User: How can a small helical binder cover exposed aromatic side chains while also satisfying the charges and backbone groups around them? That is the problem at this site on a DUF2057 domain-containing protein from Psychromonas.

Target: MRFTGLILSLAISPFAFSGEIVTHSDLELMAVDGAKVKSSFFTDNSMEVTDGTHQVVVRYSNSFRDERLLQSRPYVFNITVDGDTEISTNKLLSFAQAEQKISTELDWFVENDAGEYQVETSDQLHGDGFAPYADIEGLVGQYNQKNNLQVTEGTVTKITTNSLIEQYKAATAEQKKQFKIWLINNDIK

Starting minibinder: DEYEKLYKKMRKKMFSFLMDNGLGKEIKPDSTLKELYDVLKKNPKVYEKLPPENKEILEELFN

A model of the two together, with the target as the first chain:
């Protein structure tokens, strides 16, 4: 039995018929094609994937002018990647507005090289127990199995790390000192 | 402006990390970054999940 059909994607690598999946700053990209997007509070990752249809898991996670944080449940849906591809949701300007919208359902929008469209079908993922989203791969895997979904075209061509660690490490000792002073004055209720 | 962007990102990411690791009842939507760090430090099994480099930076910022 032969492995066939994968060579063609490698043959076109020089022009990277691929796009970067990014989200607006009020969103977290949690998984692509069933694979967890590795993240810590010092790492933002975007992913380059082949152009075409990819399954994403995204949640709303934002802070407001009064510094209150709000998160939605994760949503799972497909997007069409065509070059650089950006995911967004409803424009939610206050904590109260966002809390109300999240209590019903968020809408999802995608902008790629072909233009902008609204995602027609999405589902919320419902975790169980004490740490409901600690195993996002397991959760989306169960969702896919339950719905008889196969993860299609998920060739990751590059994982690009936009790391806060790298920003901090590149800073001078004086810049780090000034940030610490800034924190003392601004990390308050 | 640059400090505020970094601060908000760190706070959001730390909040998410704590929520995802089962510490949501220990934090509030308006928890400060210091308060989130304190919750993390009280829970060594969760704290030790962080890469060593992340832990070093946190210790530098808050100690």
């Amino acid at each position: 039995m032969r492995f066939t059909g994968l060579i063609l994607s490698l043959a076109i690598s020089p022009f990277a018929f691929s796009g970067e999946i990014v989200t607006h700053s009020d969103l977290e990209l949690m998984a692509v094609d069933g694979a967890k997007v590795k993240s810590s509070f010092f790492t933002d990752n975007s992913m380059e994937v082949t152009d075409g249809t990819h399954q994403v898991v995204v949640r709303y996670s934002n802070s407001f002018r009064d510094e209150r944080l709000l998160q939605s449940r994760p949503y799972v849906f497909n997007i069409t990647v065509d070059g650089d591809t950006e995911i967004s949701t409803n424009k939610l300007l206050s904590f109260a507005q966002a809390e109300q919208k999240i209590s019903t359902e968020l809408d999802w929008f995608v902008e790629n090289d072909a233009g902008e469209y609204q995602v027609e079908t999405s589902d919320q993922l419902h975790g169980d127990g004490f740490a409901p989203y600690a195993d996002i791969e397991g959760l989306v895997g169960q969702y896919n199995q339950k719905n008889n979904l196969q993860v299609t075209e998920g060739t990751v061509t590059k994982i690009t790390t936009n790391s806060l660690i790298e920003q901090y490490k590149a800073a001078t000792a004086e810049q780090k000192k000034q940030f610490k002073i800034w924190l003392i004055n601004n990390d308050i209720k | 402006d640059e400090y505020e962007k970094l601060y908000k990102k760190m706070r959001k990411k730390m909040f998410s990390f704590l929520m995802d690791n089962g510490l949501g009842k220990e934090i509030k939507p308006d928890s400060t970054l210091k308060e989130l760090y304190d919750v993390l430090k009280k829970n060594p099994k969760v704290y030790e999940k962080l890469p060593p480099e992340n832990k070093e930076i946190l210790e530098e910022l808050f100690n």

Model: All structures and binding effects here are computed, and none has been checked by experiment.

User: What happens with E4→K and N54→D in the binder?

Model: E4, in helix 1, rests on target W182 near the like-charged E67. N54, in helix 4, hydrogen-bonds to target S40 and touches F42. Computed binding goes up, making this mutant the running best. K4 still meets W182, and D54 adds a hydrogen bond to the target's F41 backbone. Relieved repulsion, a better grip on that loop, or both may be responsible.

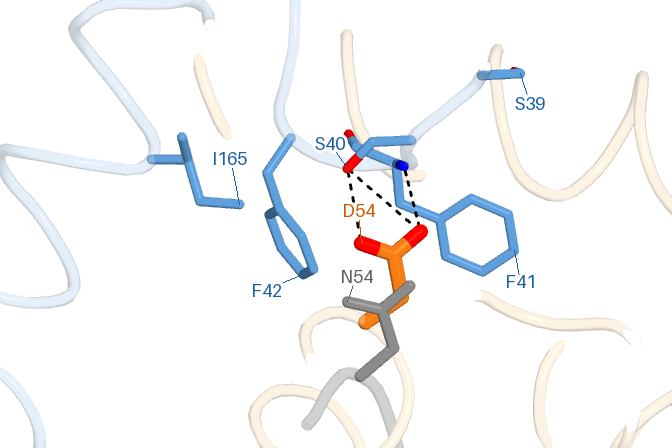
N54→D, with the old side chain gray, the new one orange and target residues, including S40, F41 and F42, blue. Each close-up shows one of several predicted models, with close polar atoms joined by dashes; the text counts only contacts that most of the models share.

User: And D20→S with E56→V?

Model: D20, in helix 1, forms a salt bridge with target R59, lies against Y133 and shares a backbone hydrogen bond with A134. E56 has no stable partner. Computed binding drops sharply, so neither mutation stays. The mutant cannot be placed reliably on the target, leaving the loss of D20's charge only a suspected cause.

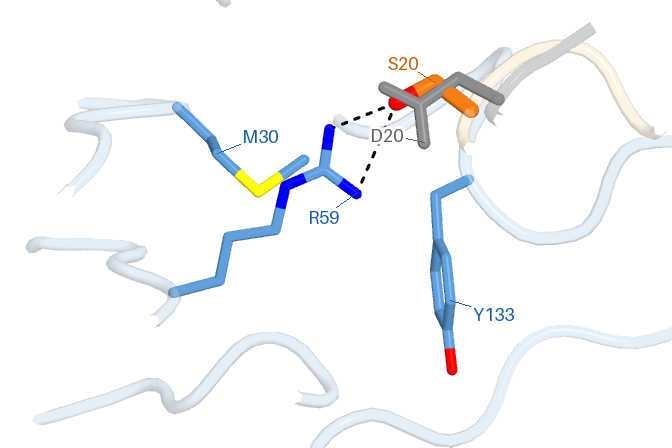
D20→S beside target M30, R59 and Y133.

User: What about K34→R?

Model: K34, in helix 2, hydrogen-bonds through its backbone to target D187. Computed binding hardly moves, and the running best keeps lysine. Arginine makes the same bond, which presumably depends little on the side chain.

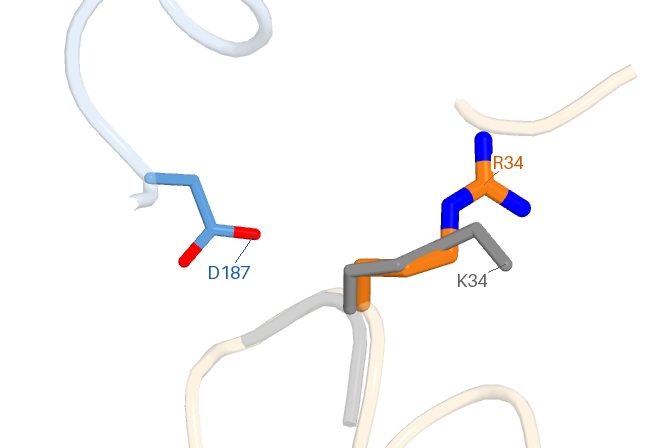
K34→R with target D187.

User: How do K4→E and D54→S fare?

Model: K4 touches target W182, while D54 holds the target loop from S40 to F42. Computed binding goes down, and both are discarded. E4 retains its contact, but S54 only touches F42, losing both hydrogen bonds. Serine may be too short, though the charge reversal at position 4 could also contribute.

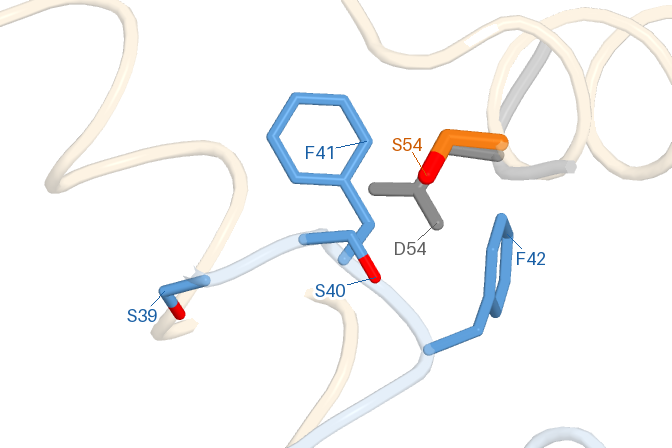
D54→S against target S40, F41 and F42.

User: What does L33→A do?

Model: L33, in helix 2, leans on target L183 and bonds through its backbone to D187. Computed binding rises, so alanine joins the running best. The backbone bond survives without the L183 contact, and binder N63 gains a backbone bond to target K180. A smaller residue may let the binder settle differently, but the contacts give no clear explanation.

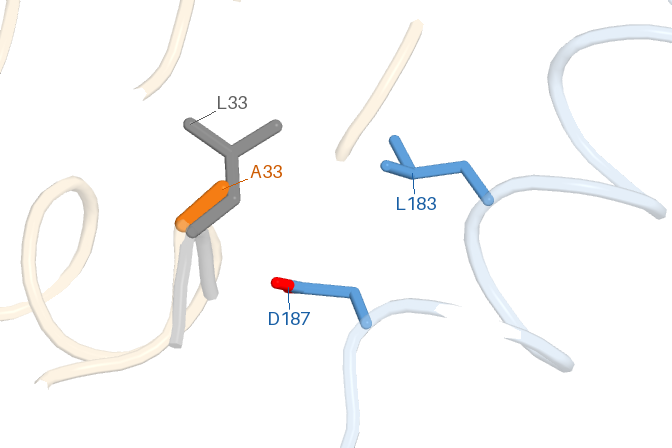
L33→A near target L183 and D187.

User: And D54→E?

Model: D54 hydrogen-bonds to target S40 and the F41 backbone. The mutation lowers computed binding, so aspartate stays. Glutamate makes the same contacts, which leaves the decline unexplained. Its extra methylene may add strain or flexibility.

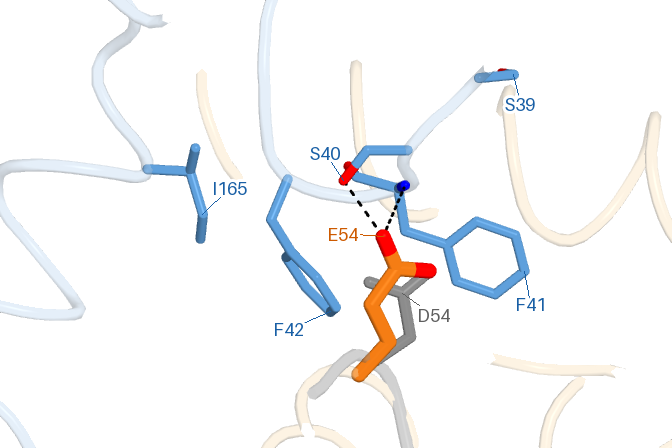
D54→E beside target S40, F41 and F42.

User: What comes of R11→I with P29→Q?

Model: R11, in helix 1, pairs with target E67, bonds to its backbone and touches L69. The binder's loop residue P29 rests on target R68 and shares a backbone bond with L69. Computed binding falls steeply, and the pair is dropped. Q29 keeps its contacts and reaches target F95, whereas I11 merely grazes L69. Losing the E67 interactions is the likelier cause.

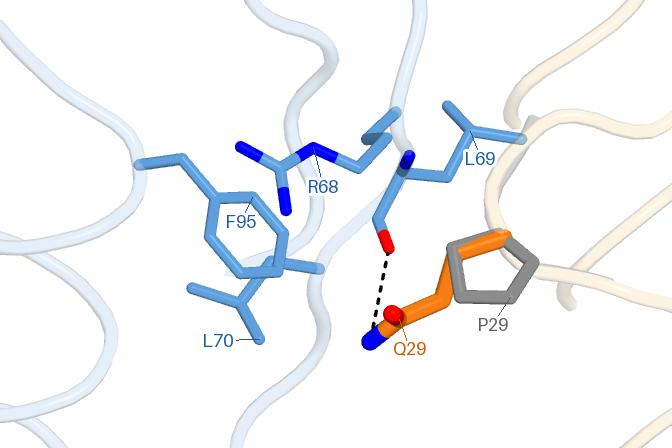
P29→Q among target R68, L69 and F95.

User: How about M10→R?

Model: M10, in helix 1, lies against target F42. Computed binding is essentially unchanged, and methionine remains. Arginine also meets F42, perhaps because its aliphatic stem can stand in for methionine.

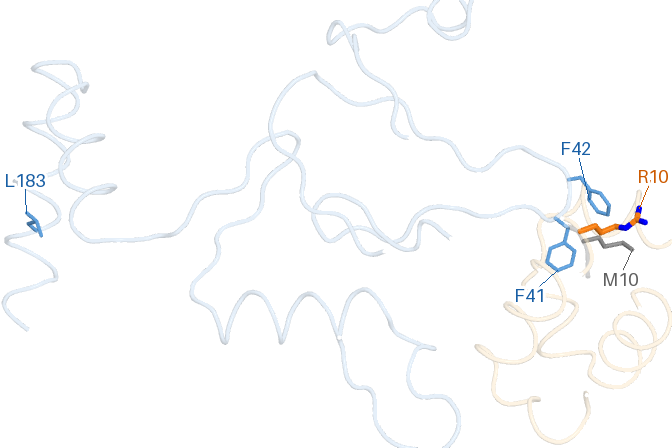
M10→R near target F41, F42 and L183.

User: And D20→E together with F62→G?

Model: D20 engages target R59, Y133 and A134, and F62, in helix 4, covers target L183. There is a large fall in computed binding, so the running best stands. E20 keeps the salt bridge but loses the A134 bond and approaches the target's negative E28. G62 has no lasting contact. Either misplaced charge or lost packing could explain this.

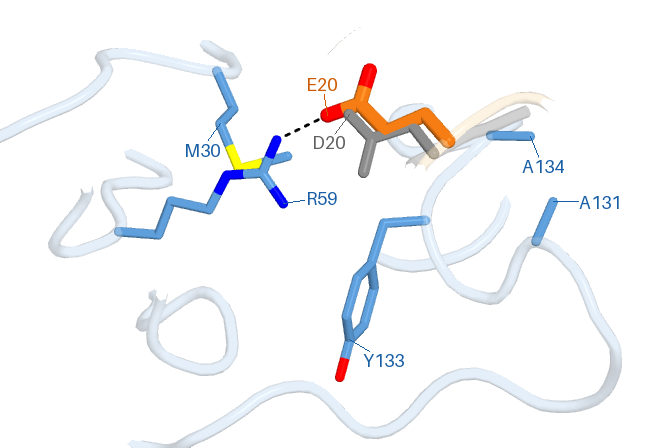
D20→E with target R59, Y133 and A134.

User: What does Y3→N change?

Model: Y3, in helix 1, contacts target Q178, F179 and W182. Computed binding stays about level, and the mutation is not kept. N3 still touches F179 and W182, suggesting that tyrosine contributes little extra here.

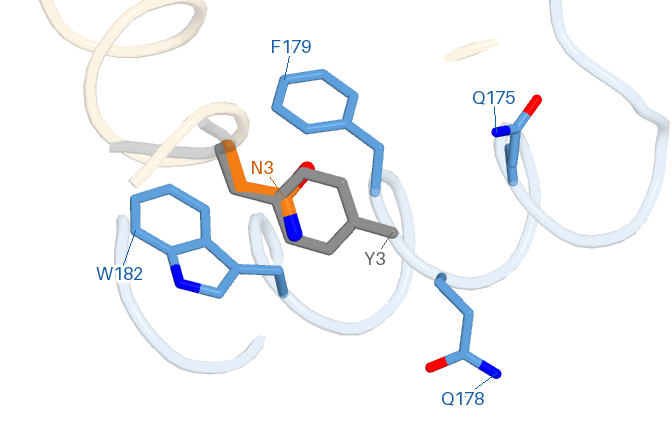
Y3→N beside target Q178, F179 and W182.

User: What about E2→F, P29→N, E60→D and L61→I together?

Model: E2, in helix 1, has no regular partner, and P29 meets target R68 and L69. In helix 4, E60 hydrogen-bonds to target Y168 and K180, while L61 touches target Y168 and F179. Computed binding goes up, and all four enter the running best. F2 now lies on target L164, Q167 and Y168, and D60 adds salt bridges to target K176 and K180. N29 and I61 preserve the earlier contacts. Added nonpolar burial and charge pairing are plausible reasons, though no mutation can be credited alone.

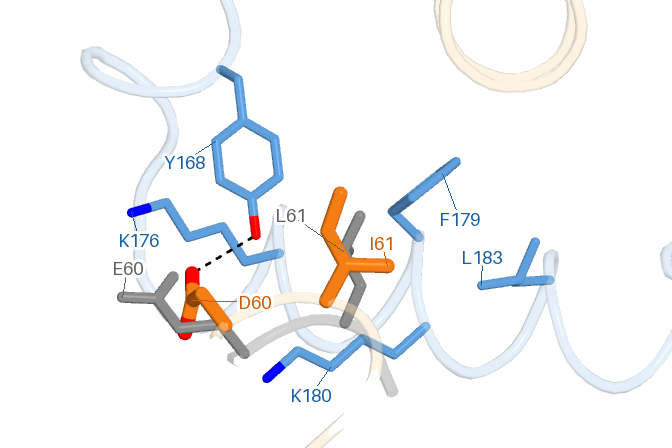
L61→I and E60→D with target Y168, K176, F179 and K180.

User: And K5→R, D20→N, A33→L and L50→I?

Model: K5, in helix 1, touches target L164, and the loop residue L50 touches target F41. D20 holds target R59, Y133 and A134, while A33 bonds to target D187. Computed binding goes far down, and none is retained. N20 has only a hydrogen bond to R59, while the other three keep their contacts. The missing salt bridge probably matters, but this mutant also undoes the favorable L33→A.

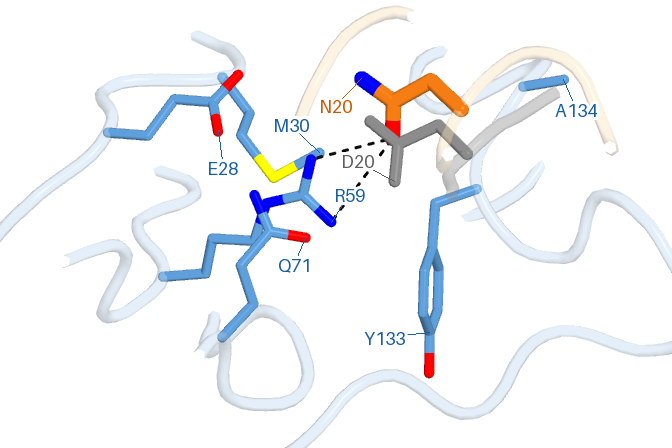
D20→N near target R59, Y133 and A134.

User: How do G22→F and L58→W turn out?

Model: G22, in a loop, just brushes target F130 and A131. L58, in helix 4, sits against target F41 and F42. Computed binding plunges, so both are left behind. F22 contacts target A131 and A134, but W58 and binder M10 both lose F42. Tryptophan may crowd that patch, or the loop may need glycine's flexibility.

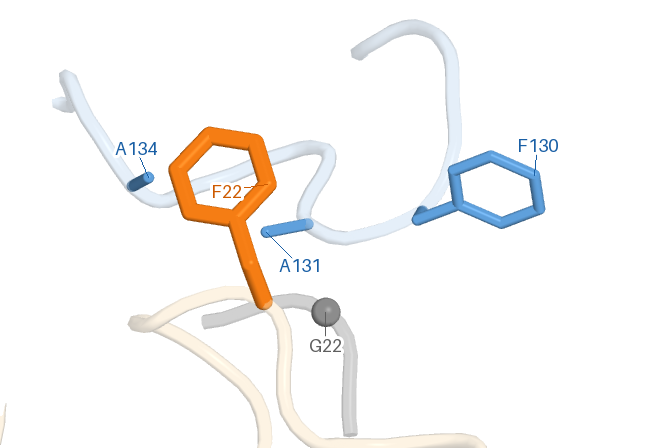
G22→F beside target F130, A131 and A134.

User: What happens with Y3→F and F15→W?

Model: Y3 has been lying by target Q178, F179 and W182, and F15, further along helix 1, by target L69 and Q71. Computed binding increases, and this mutant becomes the running best. F3 now meets target Y168, Q175 and F179, while W15 adds target L70. Removing the hydroxyl may let one ring relocate, and the larger indole may cover more strand, but their effects are not separated.

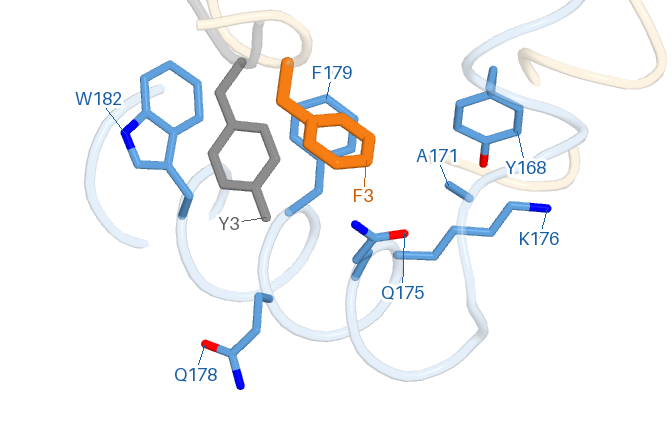
Y3→F among target Y168, Q175, F179 and W182.

User: And L6→H with D60→T?

Model: L6, in helix 1, contacts target F42, Y168 and F179, and D60 engages target Y168, K176 and K180. Computed binding holds roughly steady, and neither is adopted. H6 touches target L164 instead, and T60 makes only glancing contact. New contacts elsewhere, including binder F3 with target W182, may compensate.

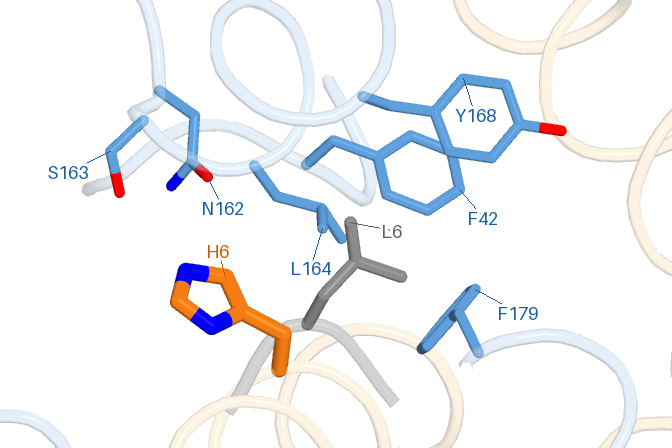
L6→H near target F42, L164, Y168 and F179.

User: What about K13→A and D20→L?

Model: K13, in helix 1, rests on target F41, and D20 still holds target R59, Y133 and A134. Computed binding falls heavily, and both are rejected. The binder shifts position, with A13 still on F41 but L20 only skimming target S63. Leucine cannot pair with arginine, so an anchor has probably been lost.

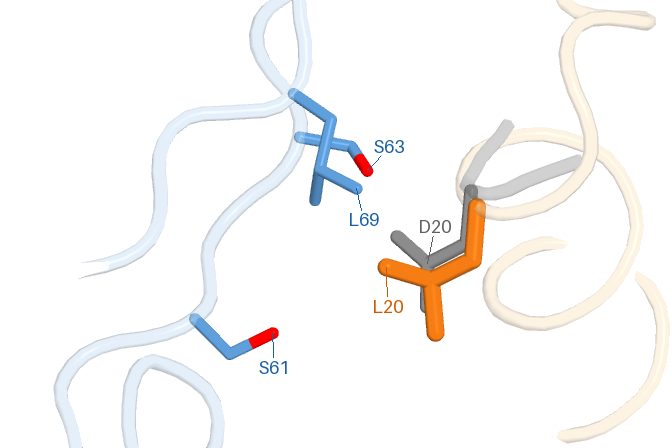
D20→L, with the old binder overlaid on the new pose, near target S61, S63 and L69.

User: Which design comes out best overall?

Model: The one carrying E2→F, Y3→F, E4→K, F15→W, P29→N, L33→A, N54→D, E60→D and L61→I. Its computed binding is far above the start's, and its interface is confidently predicted.

Sequence: DFFKKLYKKMRKKMWSFLMDNGLGKEIKNDSTAKELYDVLKKNPKVYEKLPPEDKEILEDIFN

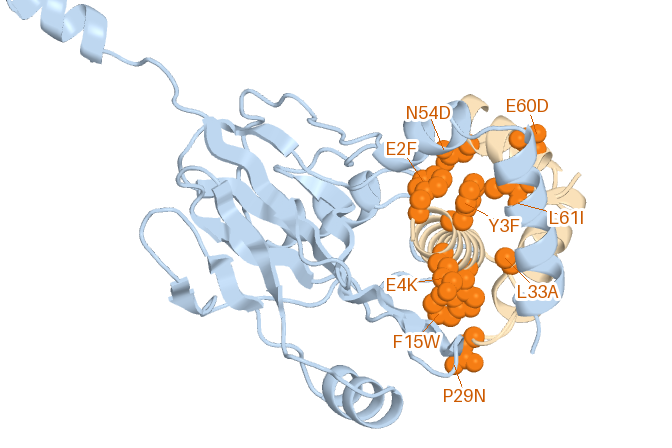
The final complex, with the target pale blue, the binder pale orange and side chains that differ from the start as orange spheres.

User: So what does this target want from a binder?

Model: The predictions favor nonpolar cover over the target's aromatic patches. Binder positions 10, 14, 17, 50, 57 and 58 surround target F41 and F42, while binder F2, F3, L6, Y7 and I61 line the helical surface around target Y168 and F179. A broad aromatic at binder position 15 appears to suit the strand around target L69.

Around these patches, they favor well-placed charges: binder D20 facing target R59, binder R11 facing target E67, and aspartate rather than glutamate at binder position 54. Binder positions 29, 33 and 34 supply backbone hydrogen bonds, with alanine preferred over leucine at 33.

Above all, the predictions argue against replacing D20. Every mutant that does so loses much computed binding, although each carries other mutations too. With the same caveat, they discourage removing the charge at 11, stripping the side chain from 62, or adding bulk at 22 and 58.